# Tuning a minibinder for a Leuconostoc C39 peptidase domain

The target is a peptidase C39 domain-containing protein from Leuconostoc, and the starting design is a helical minibinder of 86 residues. All structures and binding effects described here are predicted by computer, and none has been measured in a lab.

Target sequence: MRQQTFQYIAQADEMGCGVAALAMVISYHGACPPLATLRQMTATGPDGTTAYQLLTAAKTLHFDTVALQANQTLFTQPDLPLPMIAHMRQLTGDYHYVVIYGRTAHTLDIADPDPSVGQIRLGITAFARLWTGVALLFTPTSETAR

Starting binder sequence: MSARERRRRESNRRLLEEFAEELKEAYGSERVEELFSSLFADYDSSEEDEEKAVEKAAEGLEEILRELGLPPEEAAAKAAALFYRG

Co-folded model of the target and the binder:
């Protein structure tokens, strides 16, 4: 059944943004393990989580994954799978993960795992200024589809 | 170099090892060990800051992946993904 709603999931701490971002993606498609289990599966540590660790965990949870180094023309693609994870360089110089779960021709609906930010809408150009170009795309395998 | 940078270098080094171990199943242990040996040596001996050391490691890894026969776009994405964290 295609009747789905996106659920916001906040990070448990500063190093948990990748885990929460992944949880939001997985939860959109079906059952998600508890955050503590997902944190273990991604091997999240005191320096956060790599994109490789997020993708590896998603594969064990029956997702096909794609990592792209892209620019904002990615958002002109008609079949871009959402929700997706974007890697951001914050104004502080720190790196961060956010979820893109919706879009229009000019804006993106963004769920930031940092609960002080939460869910916001940004223009694609404003988003691109903070975006590293890394996009992580997720499609459930045939087991989880339908 | 700060204690945090040292910890991140160690973490990245372990991820490179894990990734190399993954590749051995598909491409053979001897082949992969041979290709990664200079990458590890260069990374381990680098006195550059973490950001520069990571940039060079990612470039080296991309070259290794293309040498193993991965399409250029896949090689670039996999190399970048190993080091980008949040």
């Amino acid at each position: 059944m295609r009747q789905q709603t996106f659920q916001y999931i906040a990070q448990a701490d500063e190093m948990g943004c990748g885990v929460a971002a992944l949880a939001m993606v997985i939860s959109y498609h079906g059952a998600c393990p508890p955050l503590a289990t997902l944190r273990q599966m991604t091997a999240t540590g005191p320096d956060g989580t790599t994109a490789y660790q997020l993708l590896t965990a998603a594969k064990t949870l029956h997702f096909d994954t794609v990592a792209l180094q892209a620019n904002q023309t990615l958002f002109t693609q008609p079949d871009l799978p959402l929700p997706m994870i974007a890697h951001m360089r914050q104004l502080t110089g720190d790196y961060h993960y956010v979820v893109i779960y919706g879009r229009t021709a000019h804006t993106l609906d963004i769920a930031d795992p940092d609960p002080s930010v939460g869910q916001i809408r940004l223009g694609i150009t404003a988003f691109a200024r903070l975006w590293t170009g890394v996009a992580l795309l997720f499609t459930p395998t045939s087991e989880t589809a339908r | 170099m700060s204690a945090r940078e040292r910890r991140r270098r160690e973490s990245n080094r372990r991820l490179l090892e894990e990734f190399a171990e993954e590749l051995k199943e598909a491409y053979g242990s001897e082949r992969v060990e041979e290709l990664f040996s200079s990458l590890f040596a260069d990374y381990d001996s680098s006195e550059e800051d973490e950001e520069k050391a990571v940039e060079k490691a990612a470039e080296g890894l991309e070259e290794i992946l293309r040498e193993l026969g991965l399409p250029p776009e896949e090689a670039a994405a996999k190399a970048a993904a190993l080091f980008y964290r949040g």

The binder meets the target with two helices and its C-terminal tail. On helix 1, R7 and R8 form salt bridges with target D47, L15 rests against target Q53, and F19 and E22 engage target Y52. On helix 4, A77 touches target A67, while A81 and L82 sit by the target helix carrying A51 and Y52. The tail, Y84 through G86, makes backbone hydrogen bonds with target T49, A51, H87 and Y97.

In each round, a script mutates the parent sequence, meaning the best design so far, and the variant is compared with that parent.

## Round 1: L15I

L15I leaves predicted affinity about where it was. The leucine on helix 1 packs against target Q53, and isoleucine reaches T50 and Y52 as well. Touching more of the target brings no evident benefit here, so the starting design remains the parent.

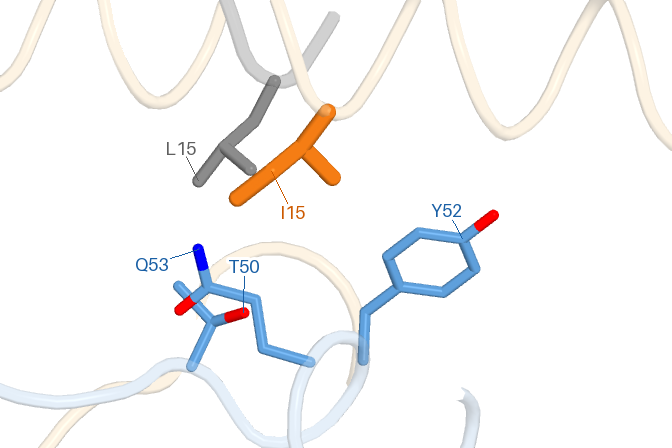
L15I beside target T50, Y52 and Q53, with the old side chain in gray, the new one in orange and target residues in blue. Only one of the repeated predictions is pictured each time, with dashes for its possible hydrogen bonds; the description keeps to bonds found in a majority of the models.

## Round 2: A77G

With A77G, computed binding goes up sharply. The alanine on helix 4 packs against target A67, whereas glycine only grazes the strand from A67 to Q69. The gains appear in its neighbors: binder E73 forms a backbone-to-backbone hydrogen bond with target Q69, A76 packs against that same residue, and E74 meets target V66.

Glycine usually costs a helix some stability, but losing the methyl group probably lets this one settle closer to the strand. A77G is carried forward.

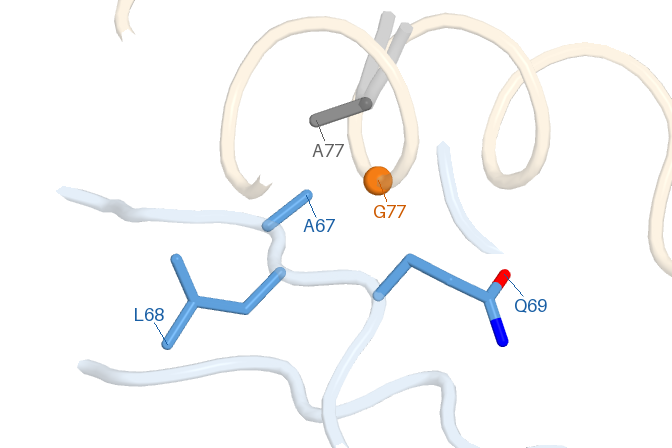
A77G next to target A67, L68 and Q69.

## Round 3: G86R

G86R scores about level with the parent sequence. The terminal glycine has a backbone hydrogen bond with target T49. Arginine keeps it, bonds to the backbone of target E14 and Y95, and packs against M15, C17 and Y97, while binder R85 loses its packing on target T49. The cost of ordering a long, flexible side chain may cancel the new contacts. Glycine stays.

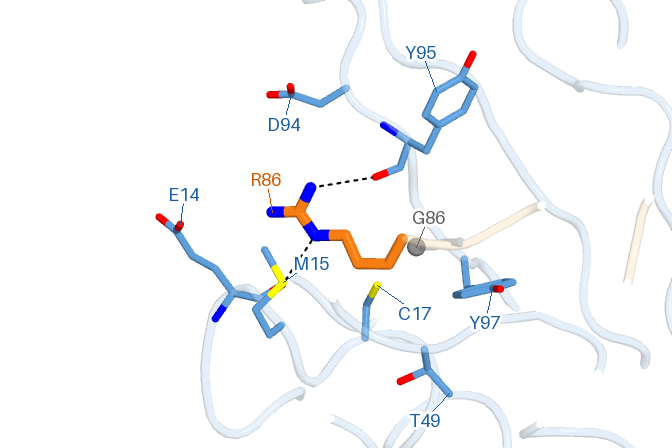
G86R among target E14, M15, C17, T49, Y95 and Y97.

## Round 4: G86V

Predicted affinity falls steeply with G86V. Valine retains glycine's bond to target T49 and adds packing on C17, Y95, H96 and Y97. However, binder R85 loses both its packing on target T49 and its backbone hydrogen bond to target H87. Since arginine fits at position 86, size alone is an unlikely cause. Valine branches right beside the backbone, which may push the tail out of position.

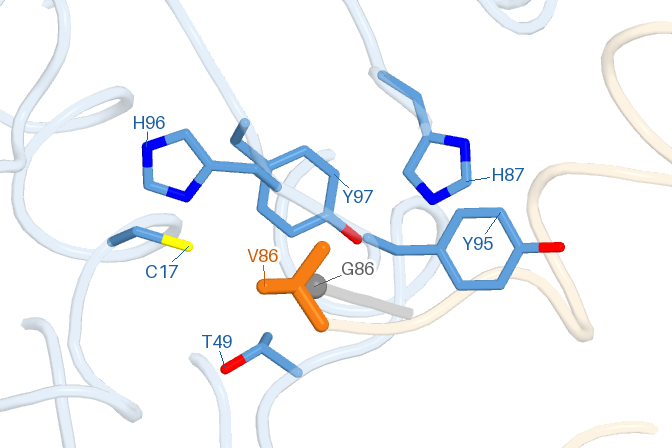
G86V with target C17, T49, H87, Y95, H96 and Y97.

## Round 5: A81S

A81S underperforms in silico. The alanine on helix 4 packs against target A51 and makes backbone hydrogen bonds with A51 and Y52. Serine preserves all of this and also touches Y52, so lost contacts cannot explain the result. Its hydroxyl may be paying to shed water in a snug spot without finding a new hydrogen-bond partner.

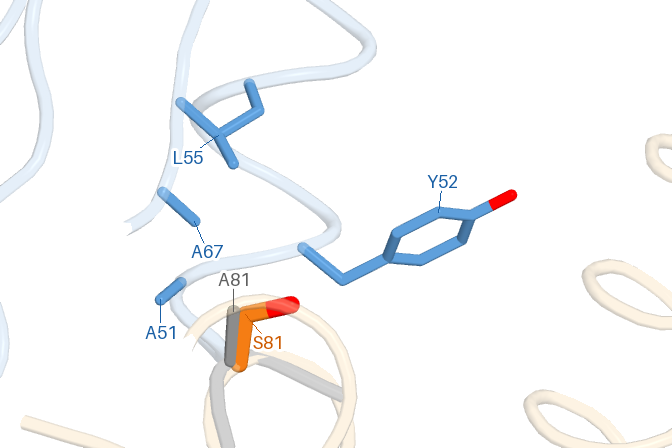
A81S near target A51, Y52, L55 and A67.

## Round 6: R8E and A80T

Together, R8E and A80T are far inferior by the score. On helix 1, R8 packs against target D47 and forms a salt bridge with it, while glutamate holds no stable contact. On helix 4, A80 only brushes target Q69 and V134, and threonine gains a hydrogen bond to Q69. Placing an acid near an aspartate is a plausible liability, but this pair cannot show how much each mutation contributes.

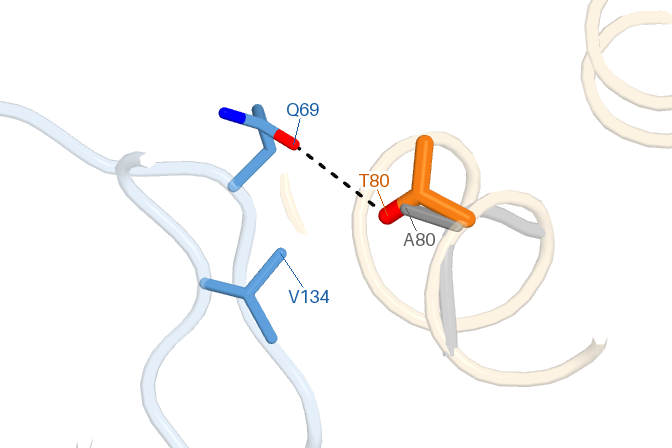
A80T beside target Q69 and V134.

## Round 7: R85H

R85H sends computed binding far down. In the tail, the arginine lies along target T49 and T50 while its backbone bonds to target H87. Histidine keeps the T50 and H87 contacts and bonds to the backbone of D47, but it lets go of T49. Binder L15, which packs on target T50 in the current parent, loses that contact too. A short ring seems a poor substitute for a long, flexible chain.

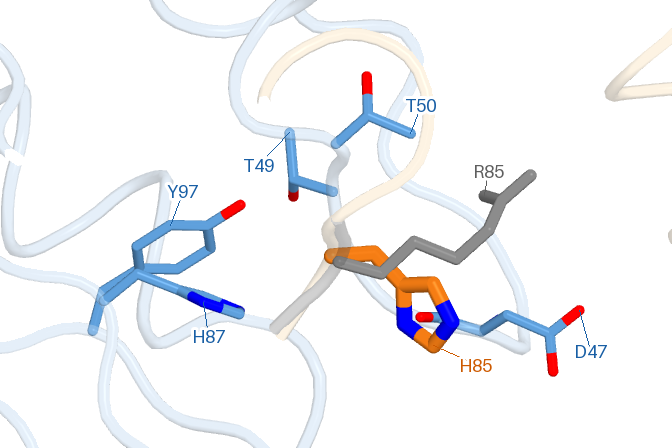
R85H with target D47, T49, T50, H87 and Y97.

## Round 8: R85Q

Predicted affinity falls with R85Q. Glutamine reproduces arginine's packing on target T49 and T50 and its backbone bond to H87. The losses are on helix 1, where R8 stops packing against target D47 and L15 against target T50. This suggests that R85 helps seat helix 1, and its positive charge may also suit the neighborhood of D47.

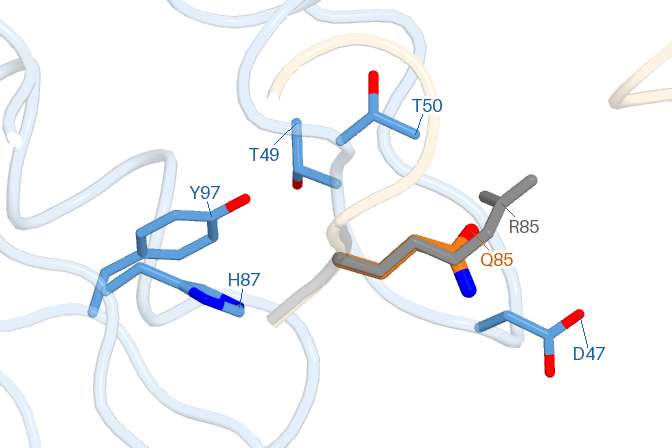
R85Q alongside target D47, T49, T50, H87 and Y97.

## Round 9: R8E and E74K

The combination of R8E and E74K is inferior to the parent by the score. Glutamate at position 8 again gives up the packing and salt bridge with target D47. On helix 4, lysine at 74 packs against target V66 and L68 just as glutamate does. R8E now appears in two weaker variants, which casts suspicion on it, although neither tests it alone.

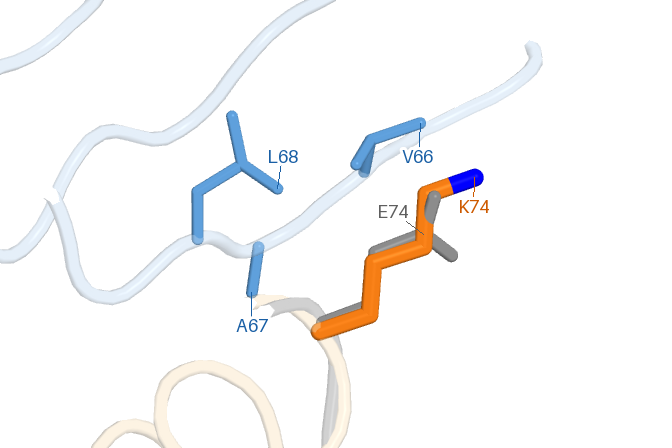
E74K against target V66, A67 and L68.

## Round 10: R85F

R85F underperforms by a wide margin in silico. Phenylalanine keeps the backbone bond to target H87 and the packing on T50, but trades T49 for D47. Binder R8 and L15 lose their packing on target D47 and T50, respectively. Both rings tried at position 85 lose T49 and fare very poorly, hinting that a rigid side chain cannot follow this loop.

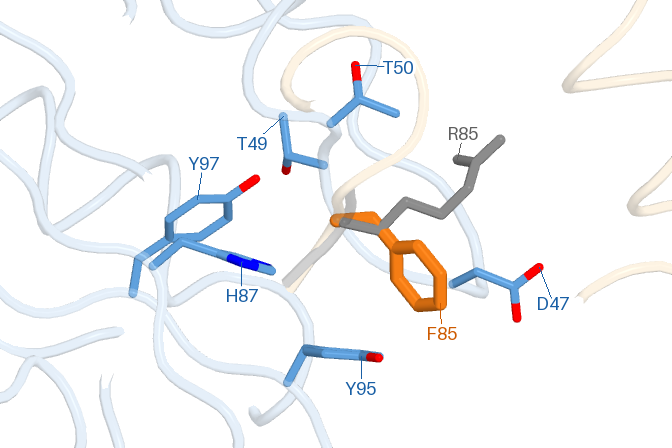
R85F near target D47, T49, T50, H87, Y95 and Y97.

## Round 11: R8Q

Computed binding holds steady with R8Q. Glutamine replaces the salt bridge to target D47 with a hydrogen bond and still packs there, while binder R7 picks up packing on target P46. Position 8 apparently does not need a positive charge if it can still engage D47, which glutamate fails to do. With no clear gain, the parent keeps R8.

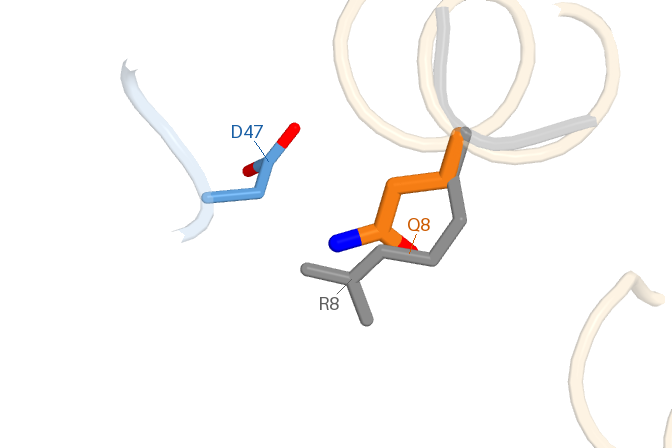
R8Q facing target D47.

## Round 12: E22F

E22F causes a large fall in predicted affinity. In the parent, this helix 1 glutamate hydrogen bonds to target Y52 and forms a salt bridge with target K59. Phenylalanine can do neither and makes only glancing contact with Y52. Binder L15 also comes away from target Q53. The position seems to call for a polar partner, even with an aromatic target residue next door.

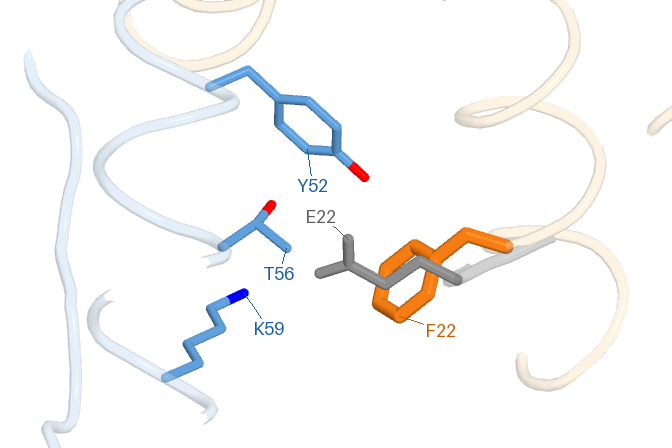
E22F with target Y52, T56 and K59.

## Round 13: R85L

With R85L, computed binding goes down. Leucine keeps arginine's contacts with target T49, T50 and H87 and adds packing on D47. Binder R7 gains contact with target P46, but R8 loses its salt bridge to target D47, and L15 again leaves target T50.

Every replacement for R85 has cost that L15 contact. Glutamine and leucine, which hold on to target T49, do less harm than the rings, yet neither matches arginine.

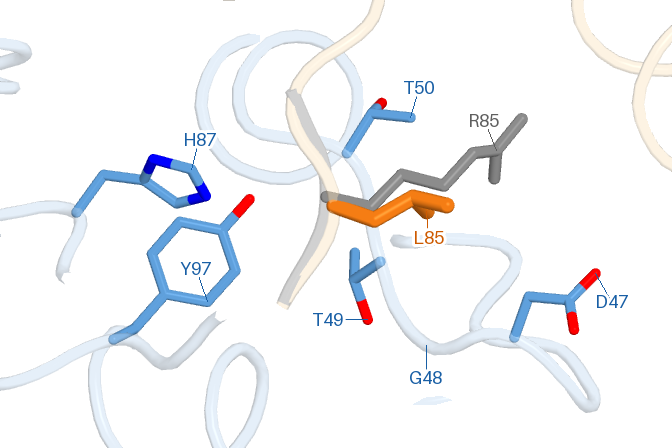
R85L beside target D47, G48, T49, T50, H87 and Y97.

## Round 14: S11E and L82V

S11E and L82V together outperform the parent in silico. On helix 1, serine 11 has no lasting target contact, and glutamate puts a negative charge close to target D47. On helix 4, L82 packs against target Y52, whereas the smaller valine only skims T50 and Y52.

Neither change looks favorable on paper, so the contacts do not account for the gain, and neither mutation can claim it alone. Both enter the parent sequence.

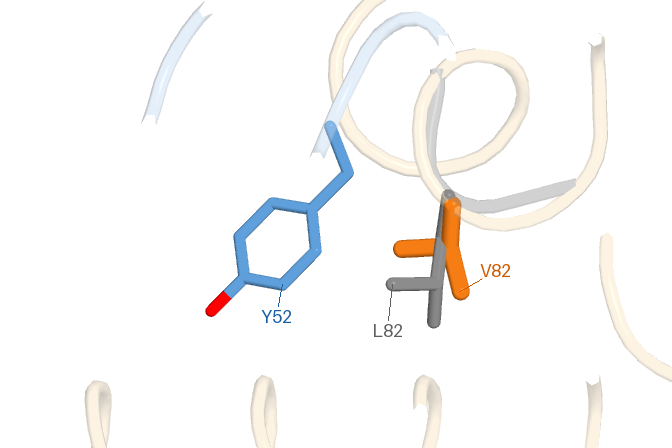
L82V next to target Y52.

## Round 15: E22R

E22R is inferior by the score. Arginine keeps a hydrogen bond to target Y52, and binder A81 gains packing on that tyrosine, but the salt bridge with target K59 is gone. Both substitutions at position 22 lose this bridge and score lower, pointing to the value of an acid here. The retained hydrogen bond may be why arginine's setback is milder than phenylalanine's.

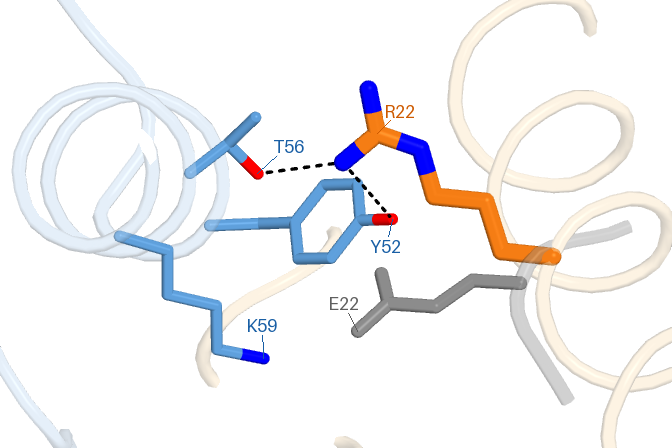
R22 replacing E22 near target Y52, T56 and K59.

## Round 16: A81F

Predicted affinity falls heavily with A81F. Alanine sits against target A51, close enough for its backbone to bond with A51 and Y52. With phenylalanine, the complex cannot be modelled reliably, so there are no new contacts to interpret. The ring is probably too large for the space. Together with the serine result, this suggests a need for something both small and nonpolar.

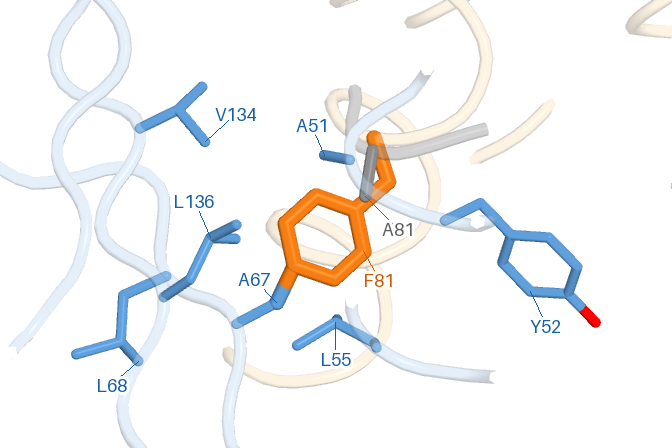
A81F with target A51, Y52, L55, A67, L68, V134 and L136.

## Round 17: L15N

Computed binding goes up with L15N. Leucine packs against target T50 and Q53, while asparagine hydrogen bonds to T50 and packs against Y52. Binder E11 now bonds to target Q53 and no longer sits near the like charge of target D47. Binder R7 and E22 also gain packing on target P46 and Y52, respectively.

There are losses too: a salt bridge from binder R4 to target D47, and the bond from Y84's backbone to target Y97. Still, where isoleucine made no difference on an earlier parent, a small amide seems to suit these polar surroundings. L15N is carried forward.

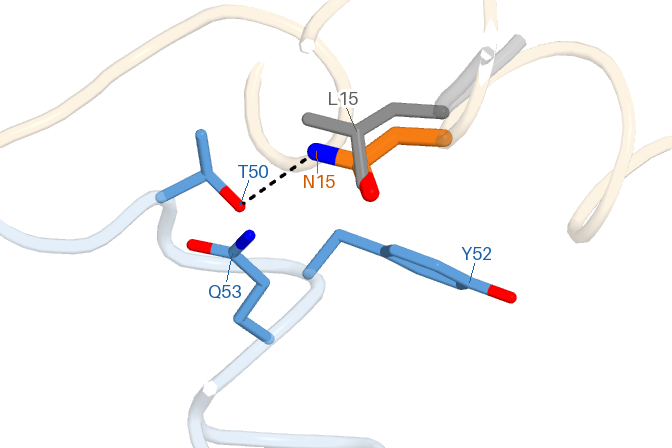
L15N among target T50, Y52 and Q53.

## Round 18: F19L and Y84F

Pairing F19L with Y84F leaves the score essentially unchanged. On helix 1, leucine packs against target Y52 as phenylalanine does and adds a backbone hydrogen bond to it, while binder E22 loses its packing there. In the tail, F84 keeps tyrosine's backbone bond with target A51 and its packing on H87 and V134. The hydroxyl looks dispensable, though the two mutations could be offsetting each other. Neither is kept.

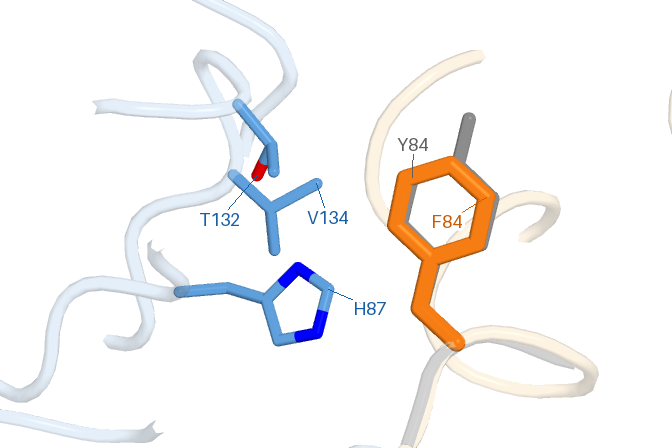
Y84F beside target H87, T132 and V134.

## Round 19: K78I

K78I makes no clear difference to predicted affinity. The lysine on helix 4 lies near target K59, another positive charge. Isoleucine removes that pairing and only lightly contacts target A67. Any repulsion may already be weak, since flexible lysines can turn toward water. The parent stays as it is.

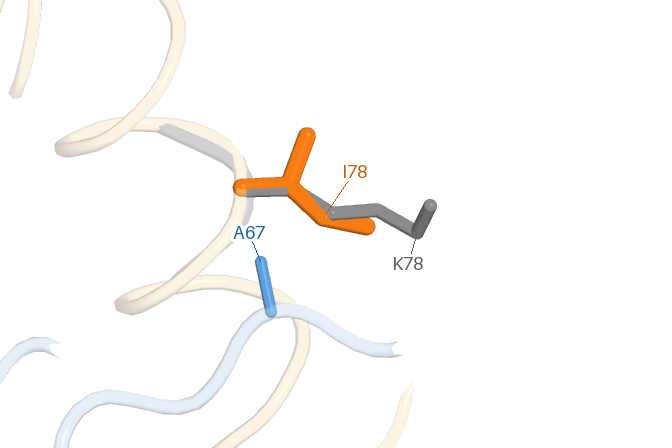
K78I near target A67.

## What this target wants from a binder

The best design carries S11E, L15N, A77G and L82V. It is far superior to the start by the score, and its interface is predicted with confidence.

Final binder sequence: MSARERRRREENRRNLEEFAEELKEAYGSERVEELFSSLFADYDSSEEDEEKAVEKAAEGLEEILRELGLPPEEAAGKAAAVFYRG

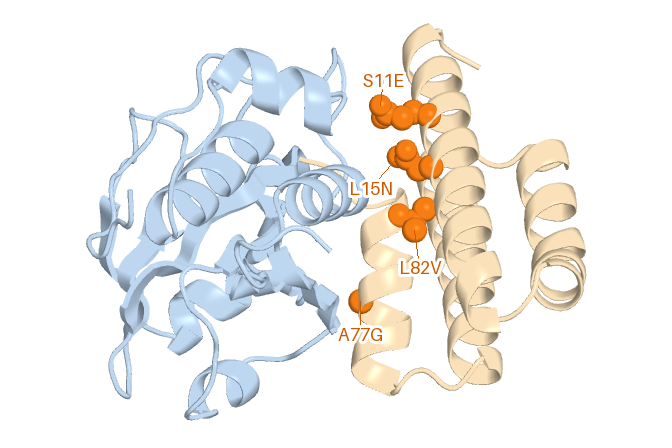
The final complex, with the target in pale blue, the binder in pale orange and side chains that differ from the start as orange spheres.

On helix 1, the predictions favor polar side chains matched to their partners: arginine or glutamine at 8 for target D47, asparagine at 15 for target T50, and glutamate at 22 for target Y52 and K59. Binder R7 adds a salt bridge to target D47, and a hydrophobic residue at 19 rests on target Y52. E11 and V82 are supported only as a pair.

On helix 4, they favor a close approach, with glycine at 77 by the target's V66 to Q69 strand and alanine at 81 against A51. In the tail, the preferred arrangement has an aromatic ring at 84 on target H87 and V134, arginine at 85 along the target loop from D47 to T50, and glycine or arginine at 86 with its backbone bonded to target T49.

The predictions disfavor bulk or a hydroxyl at 81, loss of the acid at 22, valine at 86 and every tested replacement for R85, especially rings. An acid at 8 is suspect as well. Extra contacts alone do not reliably raise predicted affinity here, so judge each mutation also by what it does to its neighbors' hold on the target.